Mutating a nanobody against bacteriohemerythrin

The target was bacteriohemerythrin, a bacterial protein of the iron-containing, oxygen-binding hemerythrin family. The site lay almost entirely on its helices, and the binder was a 113-residue nanobody.

Target sequence: MPVKFLWDLRYSVGDEVIDSQHRRLFDLGNEMQNIQLPEVARTIMNLYRHTREHFDTEEQHMKVIGYHELDQHRELHNGLISGLNSLIEKPVDSVAGLERLKKFVYDWIIDHILNHDKKYFEFSQEKIKRNVTISKEISQ

Starting nanobody: DVQLQASGGGSVQAGGSLRLSCVASQNILDLLNVGWYRQVPGSQRERVALINLANIKYAGSVEGRFTISRDNAKNSIYLQMNNLKPEDSAVYYCRAMNSNIYWGQGTQVTVSS

Structure prediction before any mutation:
Amino acid sequence: MPVKFLWDLRYSVGDEVIDSQHRRLFDLGNEMQNIQLPEVARTIMNLYRHTREHFDTEEQHMKVIGYHELDQHRELHNGLISGLNSLIEKPVDSVAGLERLKKFVYDWIIDHILNHDKKYFEFSQEKIKRNVTISKEISQ
Amino acid sequence: DVQLQASGGGSVQAGGSLRLSCVASQNILDLLNVGWYRQVPGSQRERVALINLANIKYAGSVEGRFTISRDNAKNSIYLQMNNLKPEDSAVYYCRAMNSNIYWGQGTQVTVSS
């Protein structure tokens, strides 16, 4: 049965660019839940392009703020990107394979945002709070 | 949450064969990739063989001698290691990835000349 990605504040990380990219990932995930075999190649290509852009944006920011789990996060990103590339080269050609792919994409998006991107967001927010406190102490 | 149990290590003479097994607690068709890594003391773990969705890849040093395979009904992946060399001596780990990375316990492979 098709599932639907419903955006709400649980998924927000407090950054407009990242949140916008996460919403577009939800939109692509919803599109994917409704496709048939002839549409797979185009949908995978669209997911690949957006995902690559989004991961590059996240990794750049993680590098700038010194996120201590950047290398692990990048490895998860590279795994998915490499997997999507292999599906561009050798597309899914069965209904059962397509249904497994739909479920995998749904589970990956939800889990990655809630378990990995939220941790990165928490780290980023703690760093911002610390910098504001230091600035107030200096100006006093 | 994926649990991985690796087995099949042991000692063999050069030119011998071993087969490693790894049993997953989750359906391996639901994983982005599964593979084998190895580590010698003082070095980083290196990728030996990987099944990533549609593709199989091997490290150059083992290509032609090692074969990764899977049995979906048993939730297992295997590494058939033929024509073993002393350089293949290491602790071998299975690894799985979905939105997380999971490691199995290591199994020692020792190849004597």
């Amino acid at each position: 049965m098709p599932v639907k990605f419903l955006w709400d504040l649980r998924y927000s990380v407090g950054d407009e660019v990242i949140d916008s990219q996460h919403r577009r990932l939800f939109d692509l995930g919803n599109e994917m839940q409704n496709i048939q075999l002839p549409e797979v190649a185009r949908t995978i290509m669209n997911l690949y392009r957006h995902t690559r852009e989004h991961f590059d944006t996240e990794e750049q920011h993680m590098k700038v703020i010194g996120y201590h789990e950047l290398d692990q996060h990048r490895e998860l990103h590279n795994g998915l990107i490499s997997g999507l590339n292999s599906l561009i080269e050798k597309p899914v050609d069965s209904v059962a394979g397509l249904e497994r792919l739909k479920k995998f994409v749904y589970d990956w998006i939800i889990d990655h945002i809630l378990n990995h991107d939220k941790k990165y967001f928490e780290f980023s927010q703690e760093k911002i709070k610390r910098n504001v406190t230091i600035s107030k102490e200096i100006s006093q | 949450d994926v649990q991985l149990q690796a087995s099949g290590g042991g000692s063999v003479q050069a030119g011998g064969s071993l087969r490693l097994s790894c049993v997953a607690s989750q359906n391996i068709l639901d994983l982005l990739n599964v593979g084998w890594y190895r580590q010698v003391p003082g070095s980083q773990r290196e990728r030996v063989a990987l099944i990533n969705l549609a593709n199989i890849k091997y490290a150059g040093s083992v290509e032609g001698r090692f074969t990764i395979s899977r049995d979906n009904a048993k939730n297992s992946i295997y590494l058939q290691m033929n024509n073993l060399k002393p350089e293949d001596s290491a602790v071998y780990y299975c690894r799985a990835m979905n939105s997380n990375i999971y490691w199995g316990q290591g199994t020692q492979v020792t190849v004597s000349s």

All structures and outcomes here were predicted by computer, and none was measured. Numbering runs sequentially along each chain, with no antibody scheme.

At the start, the nanobody's CDR1 lay against target G79, L80, R100 and F104, its CDR2 against S82, G83, S86 and L87, and its CDR3 against E75, L76, G79, W108, D111 and H116. Mutated residues always belong to the nanobody, and the partners they contact belong to the target. Each mutant was compared with the parent, meaning the best design up to that point.

1. N33→T had a strongly unfavorable effect on predicted binding. N33, in CDR1, had only grazed G79, yet the mutant could not be placed on the target with confidence. So faint a contact did not explain the loss.

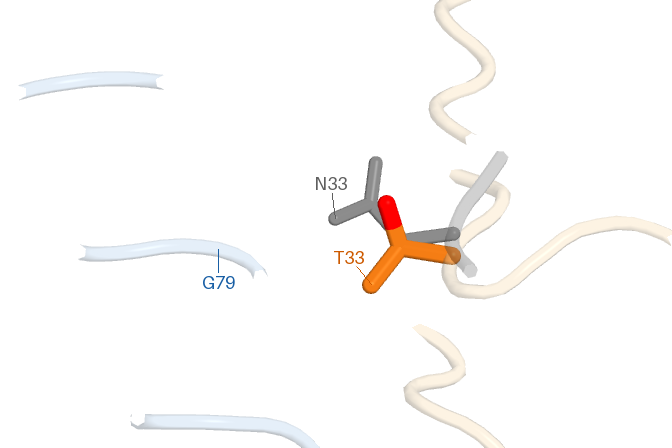
N33→T beside target G79, with the old side chain gray, the new one orange and target residues blue. These views use one predicted model apiece and draw its polar contacts as dashes; the discussion ignores those that don't recur across predictions.

2. The M97→F variant showed much poorer predicted binding. M97, in CDR3, had packed against E75 and G79, and the mutant had no reliable pose. Glycine leaves a helix surface open to close approach, and flexible methionine probably fitted there better than a rigid ring.

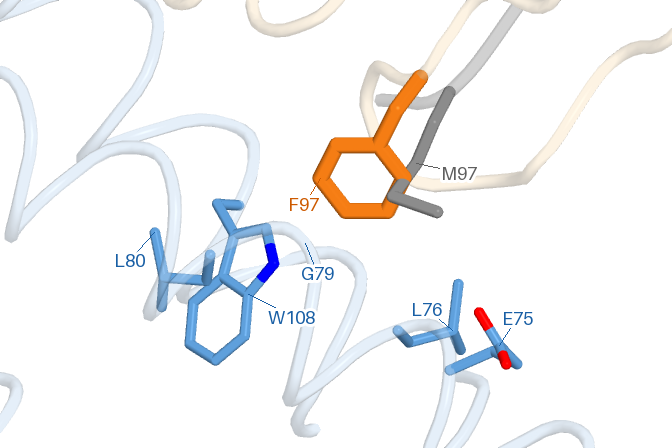
M97→F among target E75, L76, G79, L80 and W108.

3. I101→K is worth a look, because it severely impaired modelled binding. I101, in CDR3, had rested on E75 and L76. Lysine might have paired with the glutamate, but no trustworthy complex emerged, suggesting that a compact, nonpolar side chain mattered more.

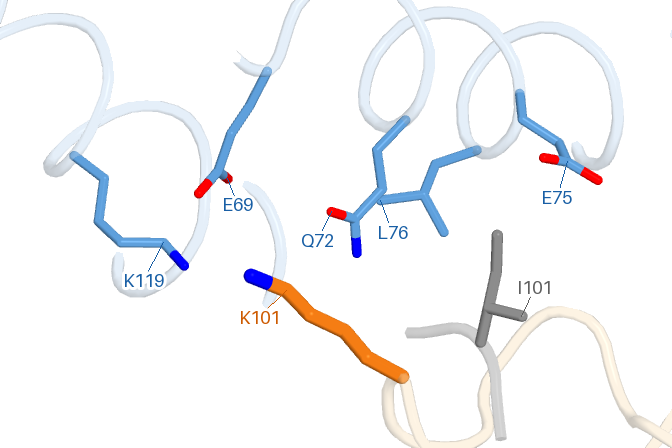
I101→K laid onto the parent's pose, near target Q72, E75 and L76.

4. For M97→I, the predicted effect was strongly unfavorable. Methionine's packing on E75 and G79 again gave way to an uncertain placement. Isoleucine is also hydrophobic but branches near the backbone, so this position seemed to need a slender, unbranched shape.

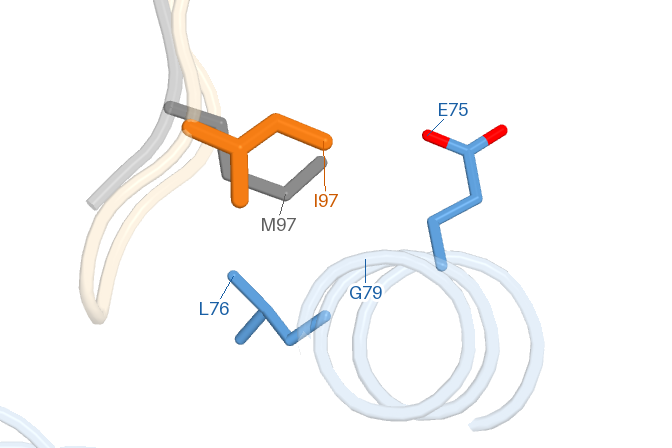
M97→I beside target E75, L76 and G79.

5. The N98→G variant bound far more poorly in the model and lacked a dependable pose. N98 had hydrogen-bonded to W108 through the backbone. Glycine keeps those backbone atoms, but its freedom may have loosened the CDR3 shape that presented them.

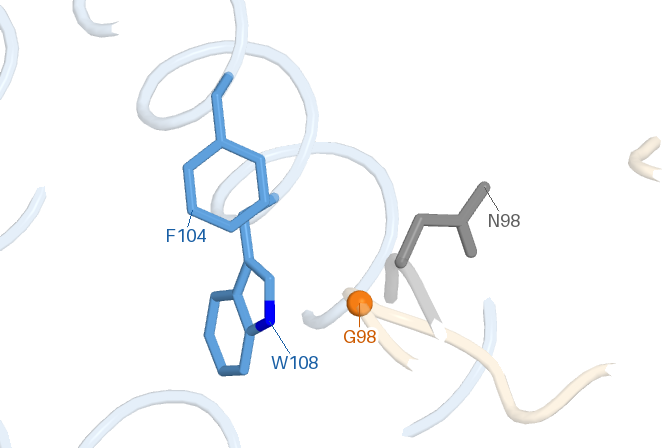
N98→G near target F104 and W108.

6. S99→D deserves attention, because it sharply weakened predicted binding. S99, in CDR3, had packed on W108 and D111, hydrogen-bonded to D111, and made a backbone hydrogen bond to H116. The mutant's position was unresolved, plausibly because a negative charge beside D111 was repelled.

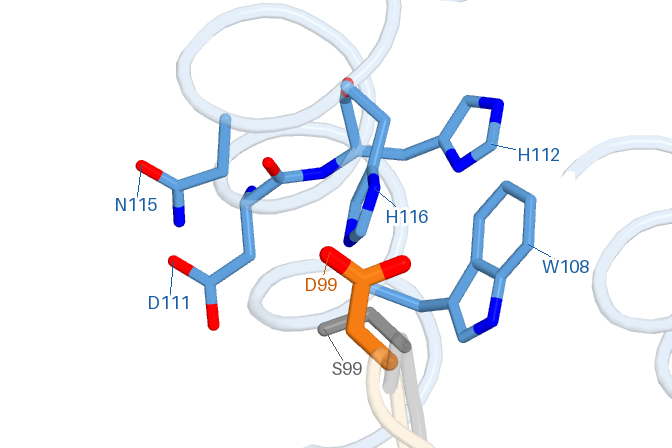
S99→D among target W108, D111, H112 and H116.

7. L29→E, A54→G and M97→I together had an unfavorable predicted effect, leaving no convincing complex. In the parent, L29 of CDR1 packed on R100, A54 of CDR2 brushed S86 and K90, and M97 lay on E75 and G79. M97→I had been damaging alone, so little could be inferred about its companions.

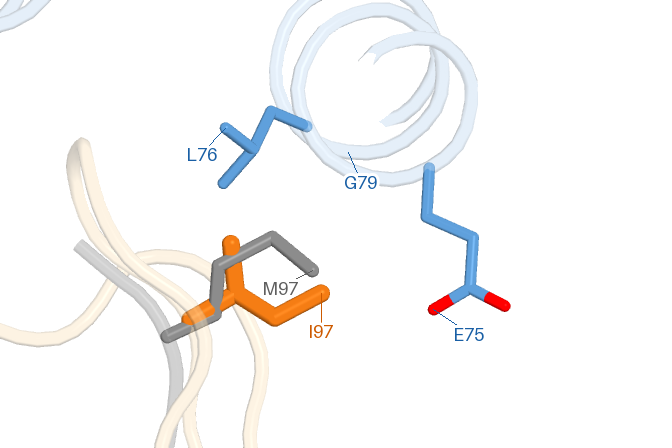
M97→I, one of this mutant's changes, beside target E75, L76 and G79.

8. The I101→F variant showed poorer predicted binding. The ring kept isoleucine's contacts with E75 and L76 and also reached Q72, but M97 no longer packed on E75. The extra bulk may have disturbed the neighboring fit. The starting design remained the parent.

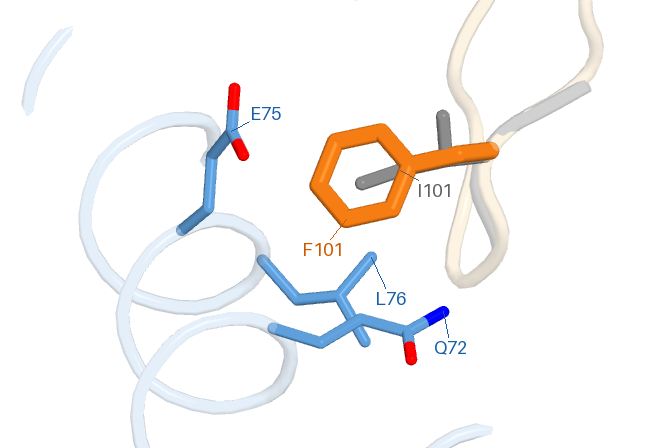
I101→F against target Q72, E75 and L76.

9. N33→Q, N55→V and N98→T merit a look, because together they improved predicted binding. Q33 still only grazed G79, V55 in CDR2 packed on S86 as asparagine had, and T98 kept the backbone hydrogen bond to W108. Nearby, N52 traded its hydrogen bond to S82 for packing. These contacts did not explain the gain, and no single mutation could be credited. All three passed into the new parent.

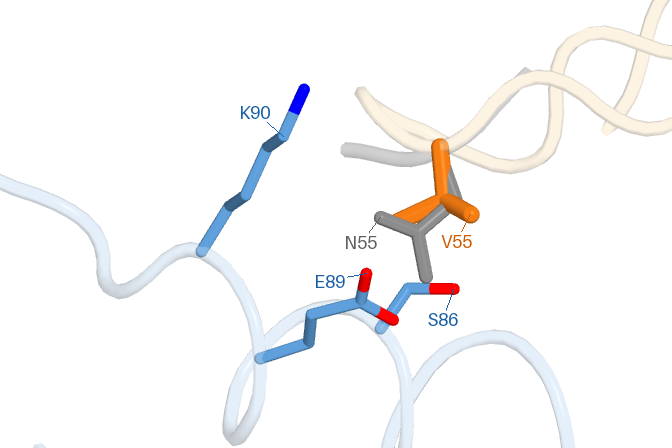
N55→V, one of this mutant's changes, near target S86, E89 and K90.

10. For A54→G, the predicted effect was favorable. In this parent A54 packed on K90, a loop residue, whereas glycine hardly touched it. Removing the methyl group may have relieved crowding or let CDR2 turn more easily. The mutation was carried forward.

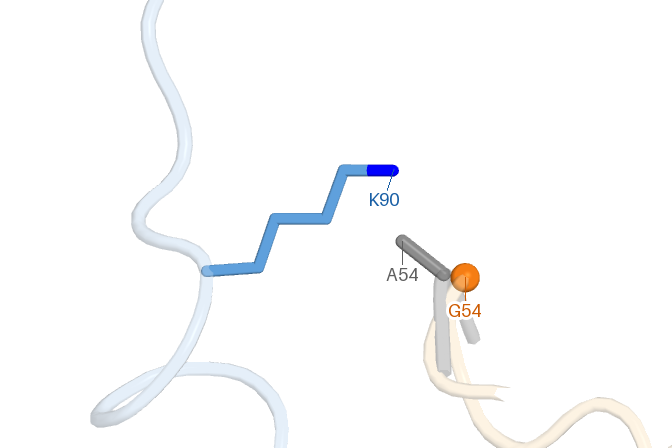
A54→G beside target K90.

11. The L32→V variant showed far poorer modelled binding. L32, in CDR1, had packed on G79 and F104, but the shorter valine lost G79 and scarcely reached F104. M97 also shifted its contact from G79 to L76. Leucine's length was apparently needed to fill this nonpolar patch.

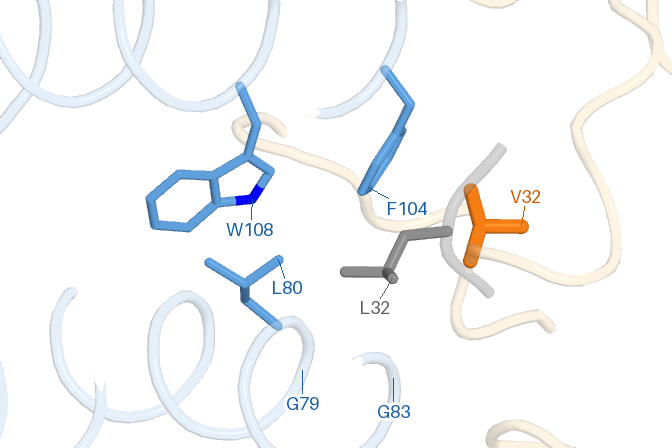
L32→V among target G79, L80, G83, F104 and W108.

12. N52→E is worth studying, because it greatly improved predicted binding. N52, in CDR2, had packed on S82 and made a backbone hydrogen bond to S86. Glutamate hydrogen-bonded to both serines and packed along S82, G83 and S86, while nanobody K57 gained a hydrogen bond to S82. The longer side chain probably lay across the glycine with its carboxylate in reach of the serine hydroxyls. This mutant became the parent.

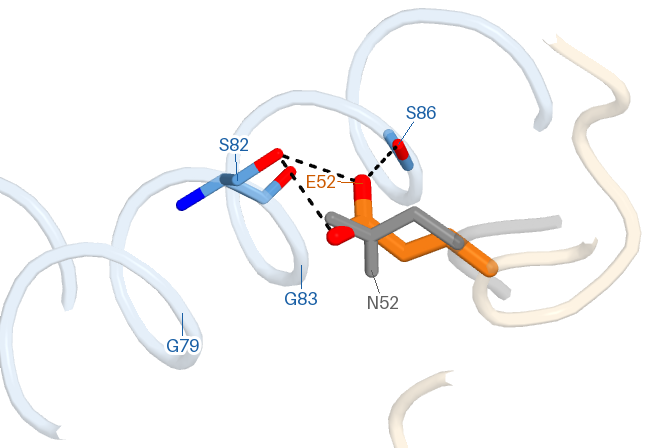
N52→E near target G79, S82, G83 and S86.

13. L29→E, E52→D and V55→N together had a strongly unfavorable predicted effect. E29 replaced packing on R100 with a salt bridge, and nanobody L32 gained contact with L80. N55 hydrogen-bonded to S86 and E89, where valine had packed on S86, E89 and K90. The shorter D52 held on to S82 but lost the packing on G83 and S86, bonding to S86 only through the backbone. The new polar contacts seemingly did not repay the lost packing, although no one mutation could be blamed.

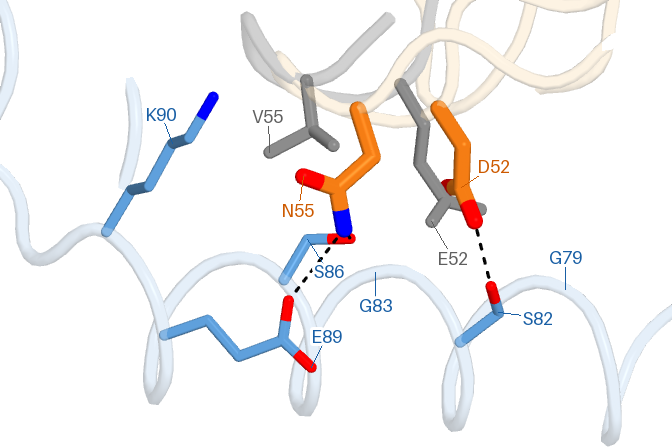
E52→D and V55→N near target S82, G83, S86, E89 and K90.

14. The G54→F variant showed poorer predicted binding. In the current parent G54 made a backbone hydrogen bond to K90, and phenylalanine packed on that lysine instead. As with alanine, a side chain here seemed to hinder the loop's approach.

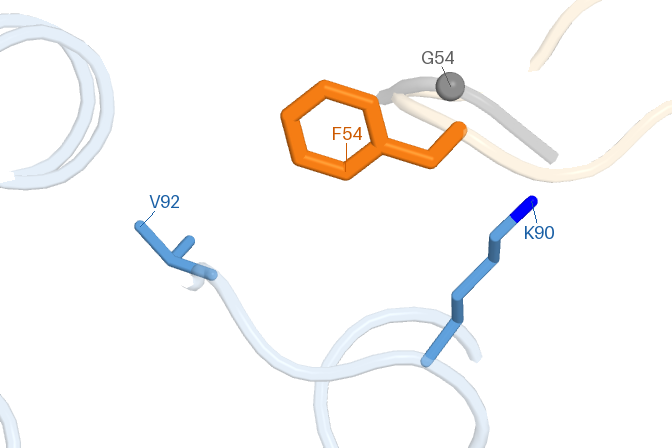
G54→F near target K90 and V92.

15. L29→F, N100→K and I101→G repay a look, because together they badly impaired predicted binding. The parent's L29 packed on R100, its N100 hydrogen-bonded to H116, and its I101 covered E75 and L76. With all these altered, the nanobody had no credible placement, and the individual effects could not be separated.

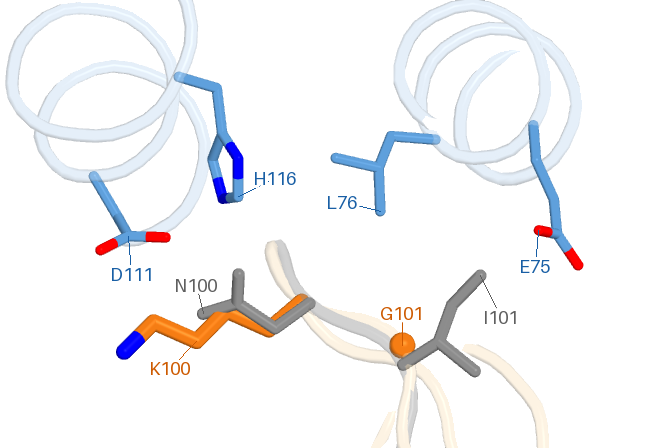
N100→K and I101→G near target E75, L76, D111 and H116.

16. For E52→N, G54→L and T98→G, the joint predicted effect was strongly unfavorable, and the pose was uncertain. The mutant gave up the glutamate that spanned S82 to S86, added bulk where the backbone had bonded to K90, and put glycine where T98 had bonded to W108. Each change resembled an earlier, weaker design, so any could have contributed.

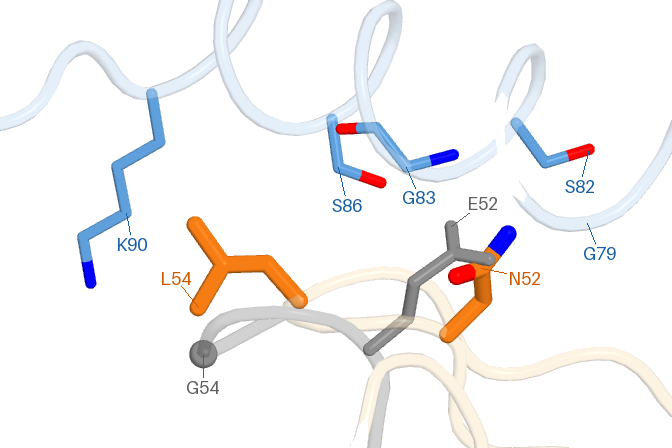
E52→N and G54→L near target S82, G83, S86 and K90.

The best design was mutant 12, carrying N33→Q, N52→E, A54→G, N55→V and N98→T. Its predicted binding was far better than the start's, and its interface was modelled with confidence.

Final nanobody: DVQLQASGGGSVQAGGSLRLSCVASQNILDLLQVGWYRQVPGSQRERVALIELGVIKYAGSVEGRFTISRDNAKNSIYLQMNNLKPEDSAVYYCRAMTSNIYWGQGTQVTVSS

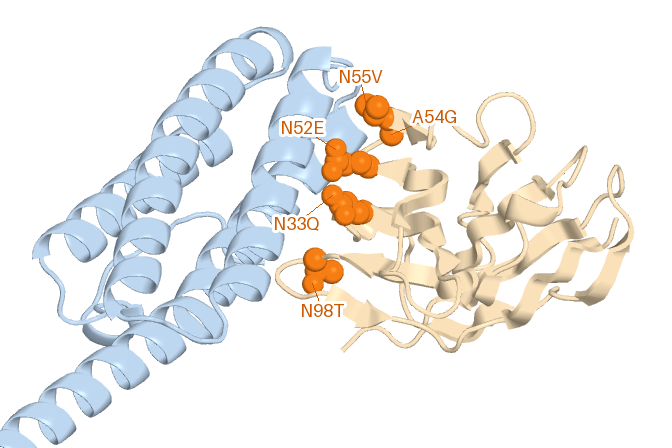
The final complex, with the target pale blue, the nanobody pale orange and side chains that differ from the start as orange spheres.

What the predictions favored for this target was a close fit to its helical surface. In CDR2 that meant a long glutamate at 52 spanning target S82, G83 and S86, and glycine at 54 beside K90. Around them, nanobody L53 packed on G83 and L87, V55 lay on S86, E89 and K90, and K57 bonded to S82.

The nonpolar contacts appeared to need particular shapes: leucine at 32 for target G79 and F104, unbranched methionine at 97 over G79, and isoleucine at 101 for E75 and L76. Near W108 and H116, the best design used small, uncharged polar residues, T98, S99 and N100. Its salt bridges, from nanobody D30 to R100 and from R95 to E75, were never tested by mutation, and L29, which packed on R100, was changed only in combinations.

The predictions argued against shortening L32, a ring or branch at 97, charge or extra bulk at 101, and a side chain at 54. They also disfavored threonine at 33, glycine at 98, and an acid at 99 facing target D111.